A proline, in a loop it shares with phenylalanine and isoleucine, is the landmark of this site on a DUF3168 domain-containing protein from Actinomycetaceae. The neighbouring strands carry both charged and nonpolar side chains. The binder is a nanobody.

Target sequence: MAGRFPDALDAIEHILAGLVATVRWMPAQLDVLPVAHIRRRSGQSPTVTWQRTVRVQVDVYGQDRDATELVAEQVRDRLENHGGPHITPAGVIDRITVDLEPADTPFIADDLSLITLTVSAVCRATH

Starting nanobody: QVQLQESGGGLVQPGGSLRLSCAASGTDDGIDYAGWYRQAPGKERELVASILYDIRIKYAESVEGRFTISRDNVKNTLYLQMNSLKPEDTAMYYCRDFYRKSWGQGTQVTVSS

Co-folded model of the target and the binder:
């Protein structure tokens, strides 16, 4: 067996630790803000023996739009940092690229701001 | 690429009801942040209803209490239940997936006696 791939979401939680709280499931209430909801998205590249690319959507929620945009930019920068692999307890992510930039979306609620981005995480197999 | 297809429009009398459907196709995981817009002749598209997961639903003031937005992620479909329809609701109705910024081609709703 060519090895196991890291859980990309677990690795991204480690990468974002200390920057913003992350959740994998949207809670019924957003009691603590800002928070980043992370999830896999369709459209992953085919898995080969040593490499898998996983698309991950990151939704950053906050009360204040400007503060939420700042956090989203910090998340973007932390994930797409200057090169070299992300080495985490959950495994190695060789590269993260931003697929969809943060974009303005219709305002959905007066008390909640949402900035979203999509990244591709190139995961390395381990033995 | 996500493709959206609206259906369920038609001609109804004032006070009638219609249910619009927006089926998403492609390799998508669901419709979790999406909405319905409408555009009457000579007007700009306006947001009618939007939904974010199970945590936020918003309606335009003109339709609140009469329209209900919902989604079914097993069928990958967004719905708009329209009750107590008025002539002012006459428009082309479009669905939009806000994550992918996709639009459907629209379905016509005409409310006239």
């Amino acid at each position: 067996m060519a090895g196991r791939f890291p859980d990309a979401l677990d690795a991204i939680e480690h990468i974002l630790a200390g920057l913003v709280a992350t959740v994998r499931w949207m809670p019924a209430q957003l009691d603590v803000l800002p928070v980043a909801h992370i999830r896999r998205r369709s459209g992953q590249s085919p898995t080969v023996t040593w490499q898998r690319t996983v698309r991950v959507q990151v939704d950053v929620y906050g009360q204040d739009r400007d503060a939420t945009e700042l956090v989203a930019e910090q998340v973007r920068d932390r994930l797409e940092n200057h090169g070299g692999p992300h080495i985490t307890p959950a495994g190695v992510i060789d590269r993260i690229t931003v697929d969809l930039e943060p974009a303005d979306t219709p305002f959905i609620a007066d008390d909640l701001s949402l900035i979203t981005l999509t990244v591709s995480a190139v995961c390395r197999a381990t033995h | 690429q996500v493709q959206l297809q609206e259906s369920g429009g038609g001609l109804v009398q004032p006070g009638g009801s219609l249910r619009l459907s927006c089926a998403a196709s492609g390799t998508d995981d669901g419709i979790d942040y999406a909405g319905w817009y409408r555009q009457a002749p000579g007007k700009e598209r306006e947001l009618v209803a939007s939904i974010l997961y199970d945590i936020r639903i918003k309606y335009a003031e003109s339709v609140e209490g009469r329209f209900t937005i919902s989604r079914d992620n097993v069928k990958n479909t967004l719905y708009l239940q329209m009750n107590s329809l008025k002539p002012e609701d006459t428009a082309m109705y479009y669905c939009r997936d806000f994550y992918r910024k996709s639009w459907g081609q629209g379905t016509q709703v005409t409310v006239s006696s």

All structures and binding changes here come from computer prediction, with no laboratory measurement. Numbering is sequential along each chain and follows no antibody scheme. Mutations are always in the binder, and each mutant is built on and compared with the reference, the best design so far.

Q: What happens with I55→L and K101→R? In CDR2, I55 rests against target L30, while K101 in CDR3 has no lasting contact.

A: Predicted binding is improved, and this mutant becomes the reference. L55 shifts to target M26. R101 lies against target L100 and hydrogen-bonds to the E101 backbone and to both backbone and side chain of T116. Arginine's broad, donor-rich tip probably explains the gain, though the leucine may contribute.

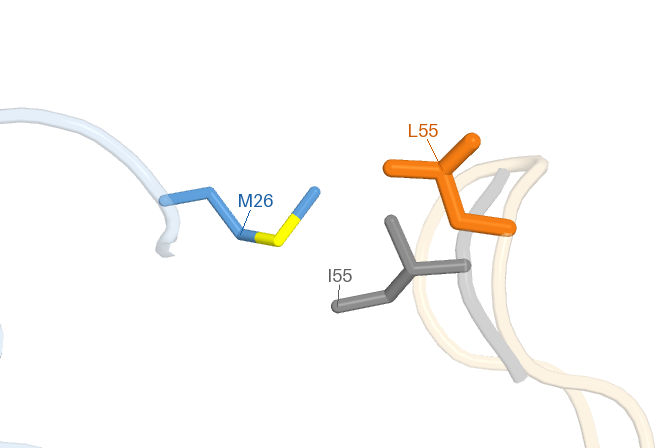
I55→L near target M26, with the old binder laid onto the new pose, the old side chain gray, the new one orange and target residues blue. Only one of the repeated predictions is pictured each time, with dashes for its possible hydrogen bonds; the text goes by what most predictions agree on, which may be fewer bonds.

Q: What about D32→Q with F98→L? D32 in CDR1 only grazes target R39, and F98 in CDR3 sits against target P106.

A: The pair is predicted to destabilize the complex severely. No reliable pose emerges, so new contacts cannot be read. Losing an aromatic ring against proline, or a negative charge near arginine, could be responsible.

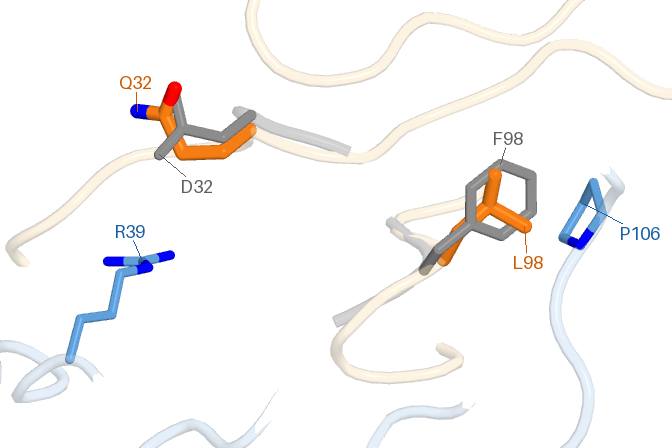
F98→L and D32→Q with target R39 and P106, the mutant laid onto the earlier design's pose.

Q: How do Y33→D and Y99→R fare? Y33 in CDR1 touches target T105, I108 and L114 and hydrogen-bonds to T105 and the P106 backbone. Y99 in CDR3 lies over target Q57, D59 and T116, hydrogen-bonding to D59.

A: Predicted binding is greatly reduced, and the binder cannot be placed with confidence. Both rings combine packing with hydrogen bonding, a double role that these charged replacements probably cannot fill.

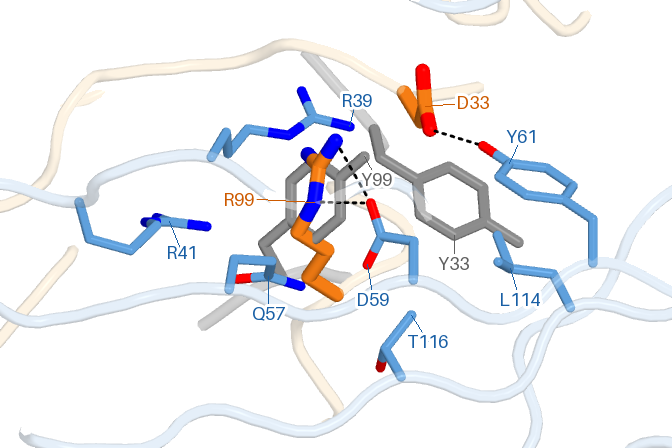
Y99→R and Y33→D, with target residues including Q57, D59, L114 and T116.

Q: What follows from K58→N and R100→D? K58 in CDR2 touches target F107 and forms a salt bridge with target D110. R100 in CDR3 sits near the like charge of target R41.

A: The mutant is predicted to stabilize the complex and becomes the reference. N58 gives up the salt bridge but hydrogen-bonds to the target backbone at F107 and I108, also touching I108. D100 only brushes target R41, so its likely benefit is relief of repulsion. Either mutation, or both, may account for the gain.

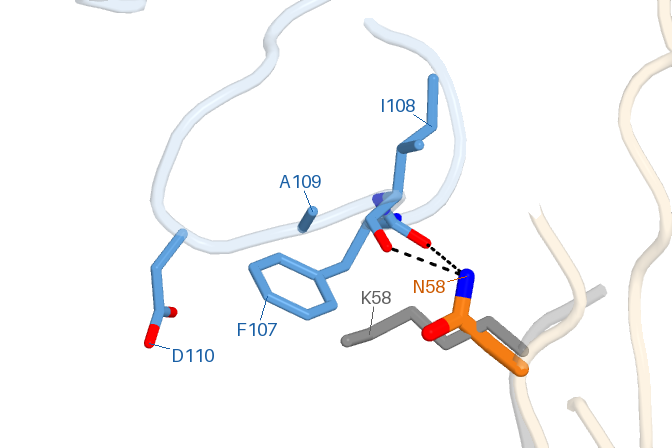
K58→N beside target F107, I108, A109 and D110.

Q: What do Y33→G and L55→M do? Y33 contacts target T105, P106 and L114, and L55 meets target M26.

A: Together they are predicted to impair binding. M55 reaches target M26, A28 and L30, but G33 makes no stable contact, and binder F98 slips from target P106 to T105. The methionine's wider reach apparently cannot make up for the missing ring.

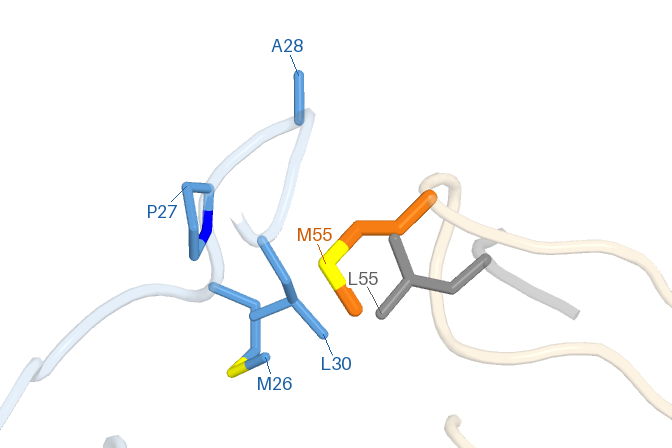
L55→M with target M26, P27, A28 and L30.

Q: And Y53→I with N58→S? Y53 in CDR2 touches target M26 and hydrogen-bonds to R39, while N58 bonds to the target backbone at F107 and I108.

A: Predicted binding is essentially unchanged, and the reference stays. I53 loses steady contact, and S58 touches target I108 without the backbone bonds. Binder Y33 and L52 pick up target F107 while shedding other contacts. That rearrangement may compensate, or the lost bonds may be worth little.

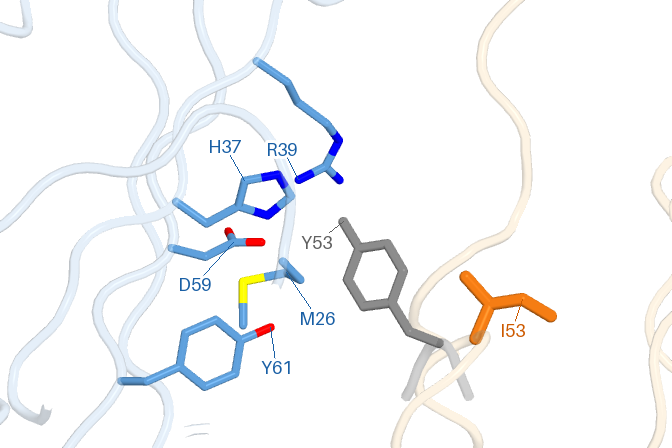
Y53→I with target M26, H37, R39, D59 and Y61.

Q: What is the effect of Y33→T and F98→L? Y33 engages target T105, P106 and L114, and F98 leans on P106.

A: This combination is predicted to be damaging. T33 makes no lasting contact, and L98 meets target T105 instead of P106. Threonine keeps a hydroxyl but is probably too short to deliver it. A pose survives with L98 here, hinting that D32→Q contributed to the earlier collapse, although the reference has since changed.

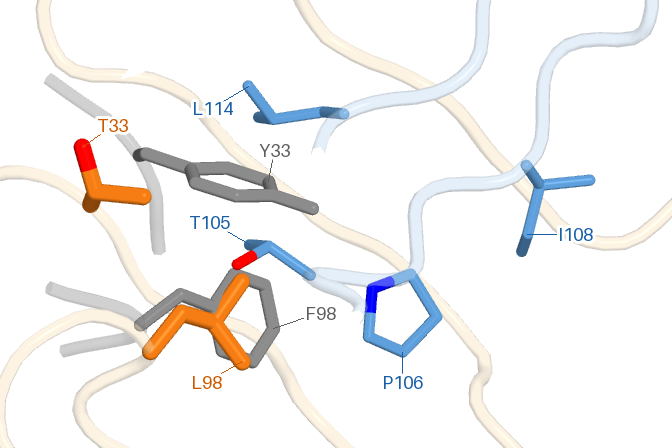
Y33→T and F98→L with target T105, P106, I108 and L114.

Q: How does the complex respond to D29→S and L55→Y? D29 in CDR1 nestles against target R41 and S42, forming a salt bridge with the first and hydrogen bonds with the second. L55 touches target M26.

A: Predicted binding is reduced. S29 scarcely reaches target R41, binder T27 loses its bond to target S42, and Y55 only skims target M26, L30 and Y61. Neutral serine cannot replace the salt bridge, and the rigid tyrosine may also fit poorly.

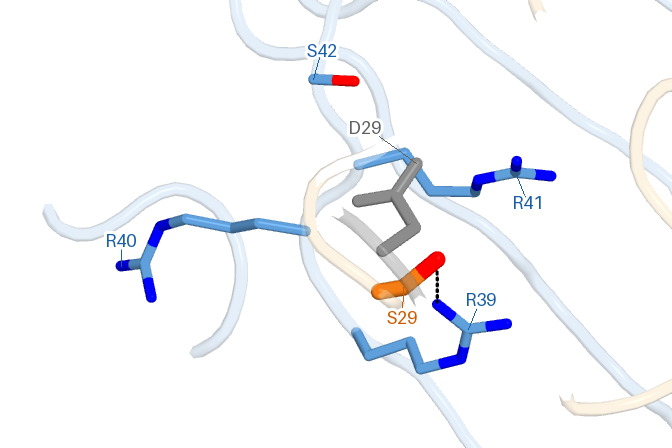
D29→S with target R39, R40, R41 and S42.

Q: What comes of I31→F and Y33→W, both in CDR1? I31 has no steady contact, while Y33 touches target T105 and L114 and hydrogen-bonds to T105 and the P106 backbone.

A: The change is predicted to be advantageous, making this the new reference. W33 loses the backbone bond but still bonds to target T105, and it spreads over T105, P106, I108 and L114. Its larger ring probably covers this mostly nonpolar patch better. F31 stays out of contact, though an indirect contribution is possible.

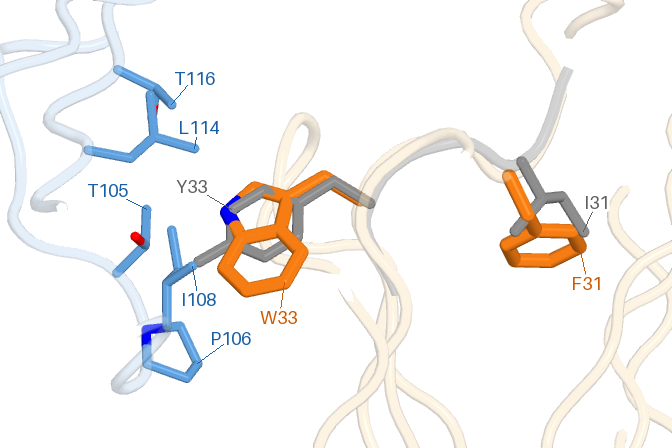
Y33→W and I31→F with target T105, P106, I108, L114 and T116.

Q: What about D32→N and R101→L? D32 now has no stable contact. Binder R101 lies on target L100 and hydrogen-bonds to target E101 and T116.

A: The mutations are predicted to impair binding severely, leaving no trustworthy pose. Leucine's side chain cannot donate hydrogen bonds, which is a plausible cause, but the lost charge at binder position 32 may matter too.

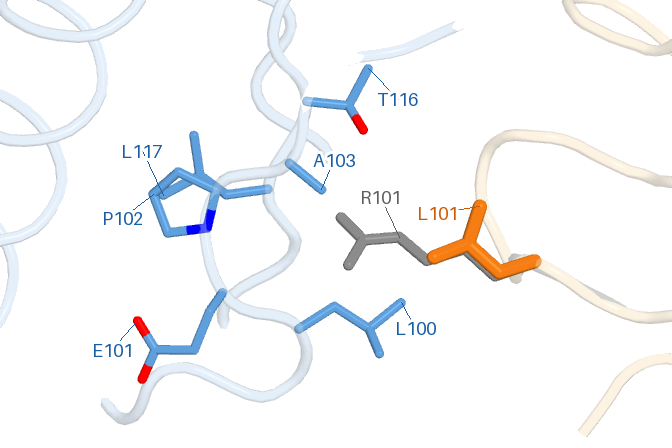
R101→L with target residues including L100, E101 and T116, the mutant laid onto the earlier design's pose.

Q: What happens with G30→A in CDR1 and D54→S in CDR2? Neither original residue touches the target consistently.

A: Predicted binding is sharply reduced. The new residues also stay out of contact, but binder D29 loses its hydrogen bonds to target S42 and its packing against R41, gaining a salt bridge with R39. An altered loop shape is one possible cause, since glycine allows backbone angles that alanine disfavors.

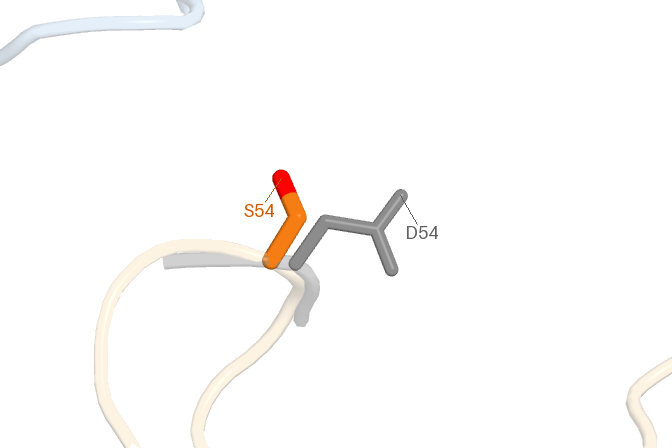
D54→S, with no target residue close enough to be drawn.

Q: How do D32→N and D54→S behave together? Neither aspartate has a steady partner on the target.

A: They are predicted to be highly damaging, and no dependable pose is found. Direct contacts do not explain this. The aspartates may support the binder's loops or provide favorable charge opposite the target's arginines.

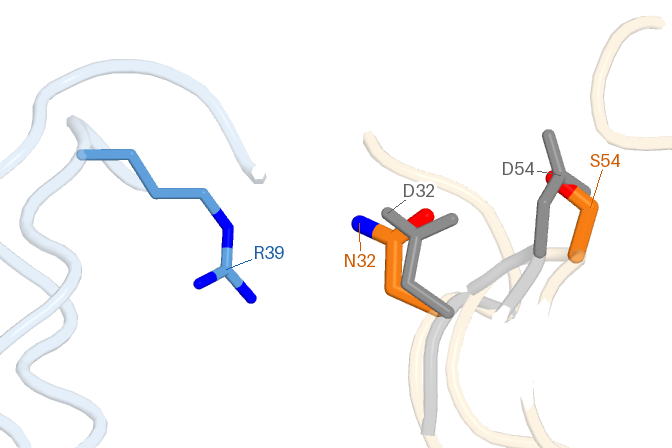
D32→N and D54→S with target R39, the mutant laid onto the earlier design's pose.

Q: And D32→N with R56→L? D32 lacks a lasting contact, while R56 in CDR2 lies along target I108 and L112.

A: This mutant is predicted to destabilize the complex. N32 remains out of contact, and L56 keeps target I108 but loses L112. Binder T27 and D29 release their bonds to target S42, while binder D28 gains one and D29 pairs with target R39. Both the shorter side chain and the rearranged CDR1 may carry a cost.

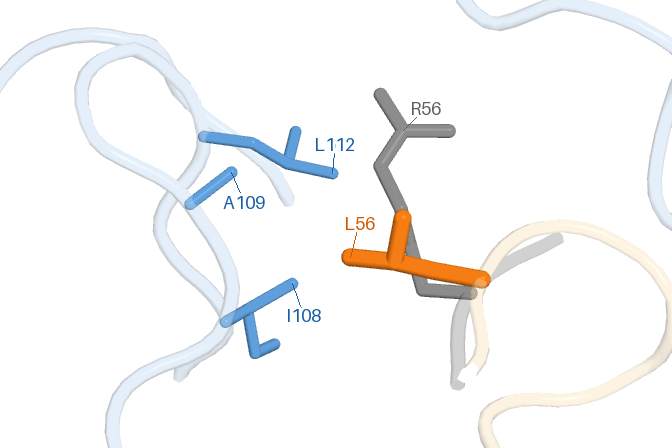
R56→L with target I108, A109 and L112.

Q: What does D54→S with R56→L give? D54 makes no steady contact, and R56 touches target I108 and L112.

A: Predicted binding is greatly reduced, even though binder D32 gains a salt bridge with target R39. S54 has no stable partner, and L56 again touches only target I108. Each mutant containing D54→S shows a large predicted loss, suggesting an indirect role for the aspartate, although it is never changed alone.

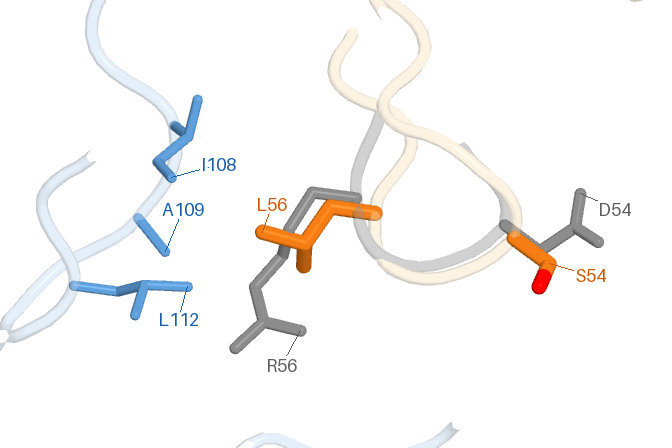
R56→L and D54→S with target I108, A109 and L112.

Q: What results from W33→V and L52→W? W33 covers target T105, P106, I108 and L114, and L52 in CDR2 sits against target Y61 and I108.

A: The pair is predicted to impair binding heavily. V33 retains only target I108. W52 touches target M26, L30, Y61, I108 and L112 and hydrogen-bonds to Y61, but binder Y53 loses target H37, and L55 loses M26 and L30. The bulky ring seems to displace its neighbours without making up for the one removed.

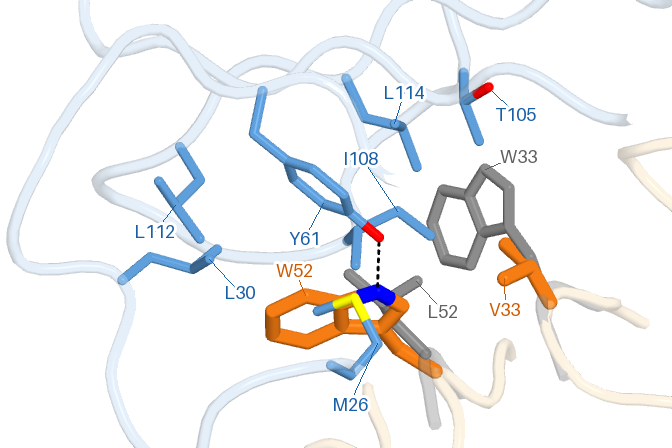
L52→W and W33→V with target residues including M26, L30, Y61, T105 and I108.

Q: How do D29→K and L52→Y fare? D29 has a salt bridge to target R41 and hydrogen bonds to S42, while L52 meets target Y61 and I108.

A: A large loss of binding is predicted, and the pose becomes too uncertain to interpret. Lysine would bring positive charge toward target R41, and tyrosine may crowd the space that leucine fills.

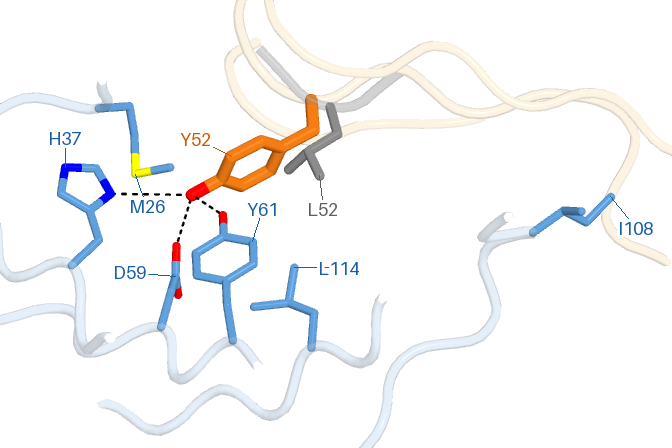
L52→Y with target residues including M26, H37, Y61 and I108.

Q: What do W33→I and N58→W do? W33 spans target T105, P106, I108 and L114, bonding to T105, and N58 hydrogen-bonds to the target's I108 backbone.

A: They are predicted to destabilize the complex strongly. I33 touches only target L114, W58 meets I108 without the hydrogen bond, and binder Y99 loses target T116. Since losing the bond with N58→S was tolerated in an earlier prediction, the missing ring at 33 or the added bulk at 58 is the likelier cause.

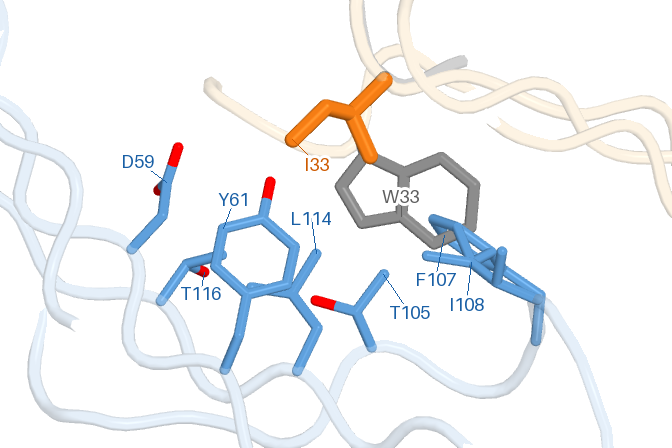
W33→I with target residues including T105, F107, I108 and L114.

The best design overall carries I31→F, Y33→W, I55→L, K58→N, R100→D and K101→R. Its predicted binding is greatly improved over the start, and its modelled interface is moderately confident.

Final nanobody: QVQLQESGGGLVQPGGSLRLSCAASGTDDGFDWAGWYRQAPGKERELVASILYDLRINYAESVEGRFTISRDNVKNTLYLQMNSLKPEDTAMYYCRDFYDRSWGQGTQVTVSS

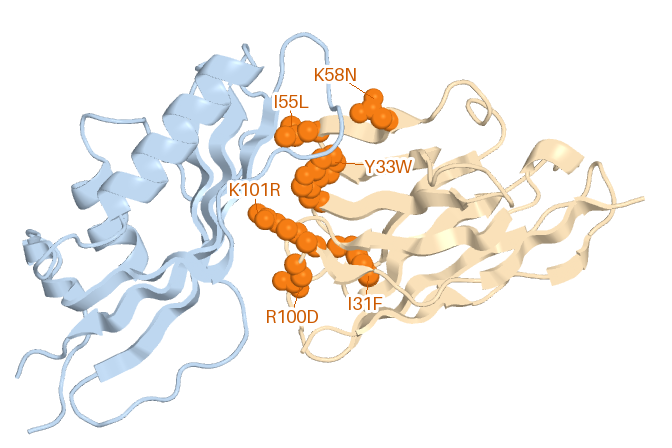
The whole final complex, with the target pale blue, the binder pale orange and the side chains that differ from the start as orange spheres.

So what does this target want? Because the mutations come in pairs, individual preferences are inferences. The predictions favor a large aromatic at binder position 33, preferably tryptophan, over target T105, P106, I108 and L114. They support keeping binder F98 against target P106 and binder Y99 across target Q57, D59 and T116. Arginine at binder 101 suits the hydrogen-bond acceptors of target E101 and T116, and aspartate at binder 29 suits target R41 and S42.

In CDR2, the predictions favor leucines at 52 and 55 against the target's nonpolar side chains, arginine's long reach at 56 and a small polar residue at 58, while 53 appears more forgiving. They argue against shrinking binder position 33, enlarging 52 or placing positive charge near target R41. They also favor leaving binder G30, D32 and D54 alone, even though these make no steady contact in the final design.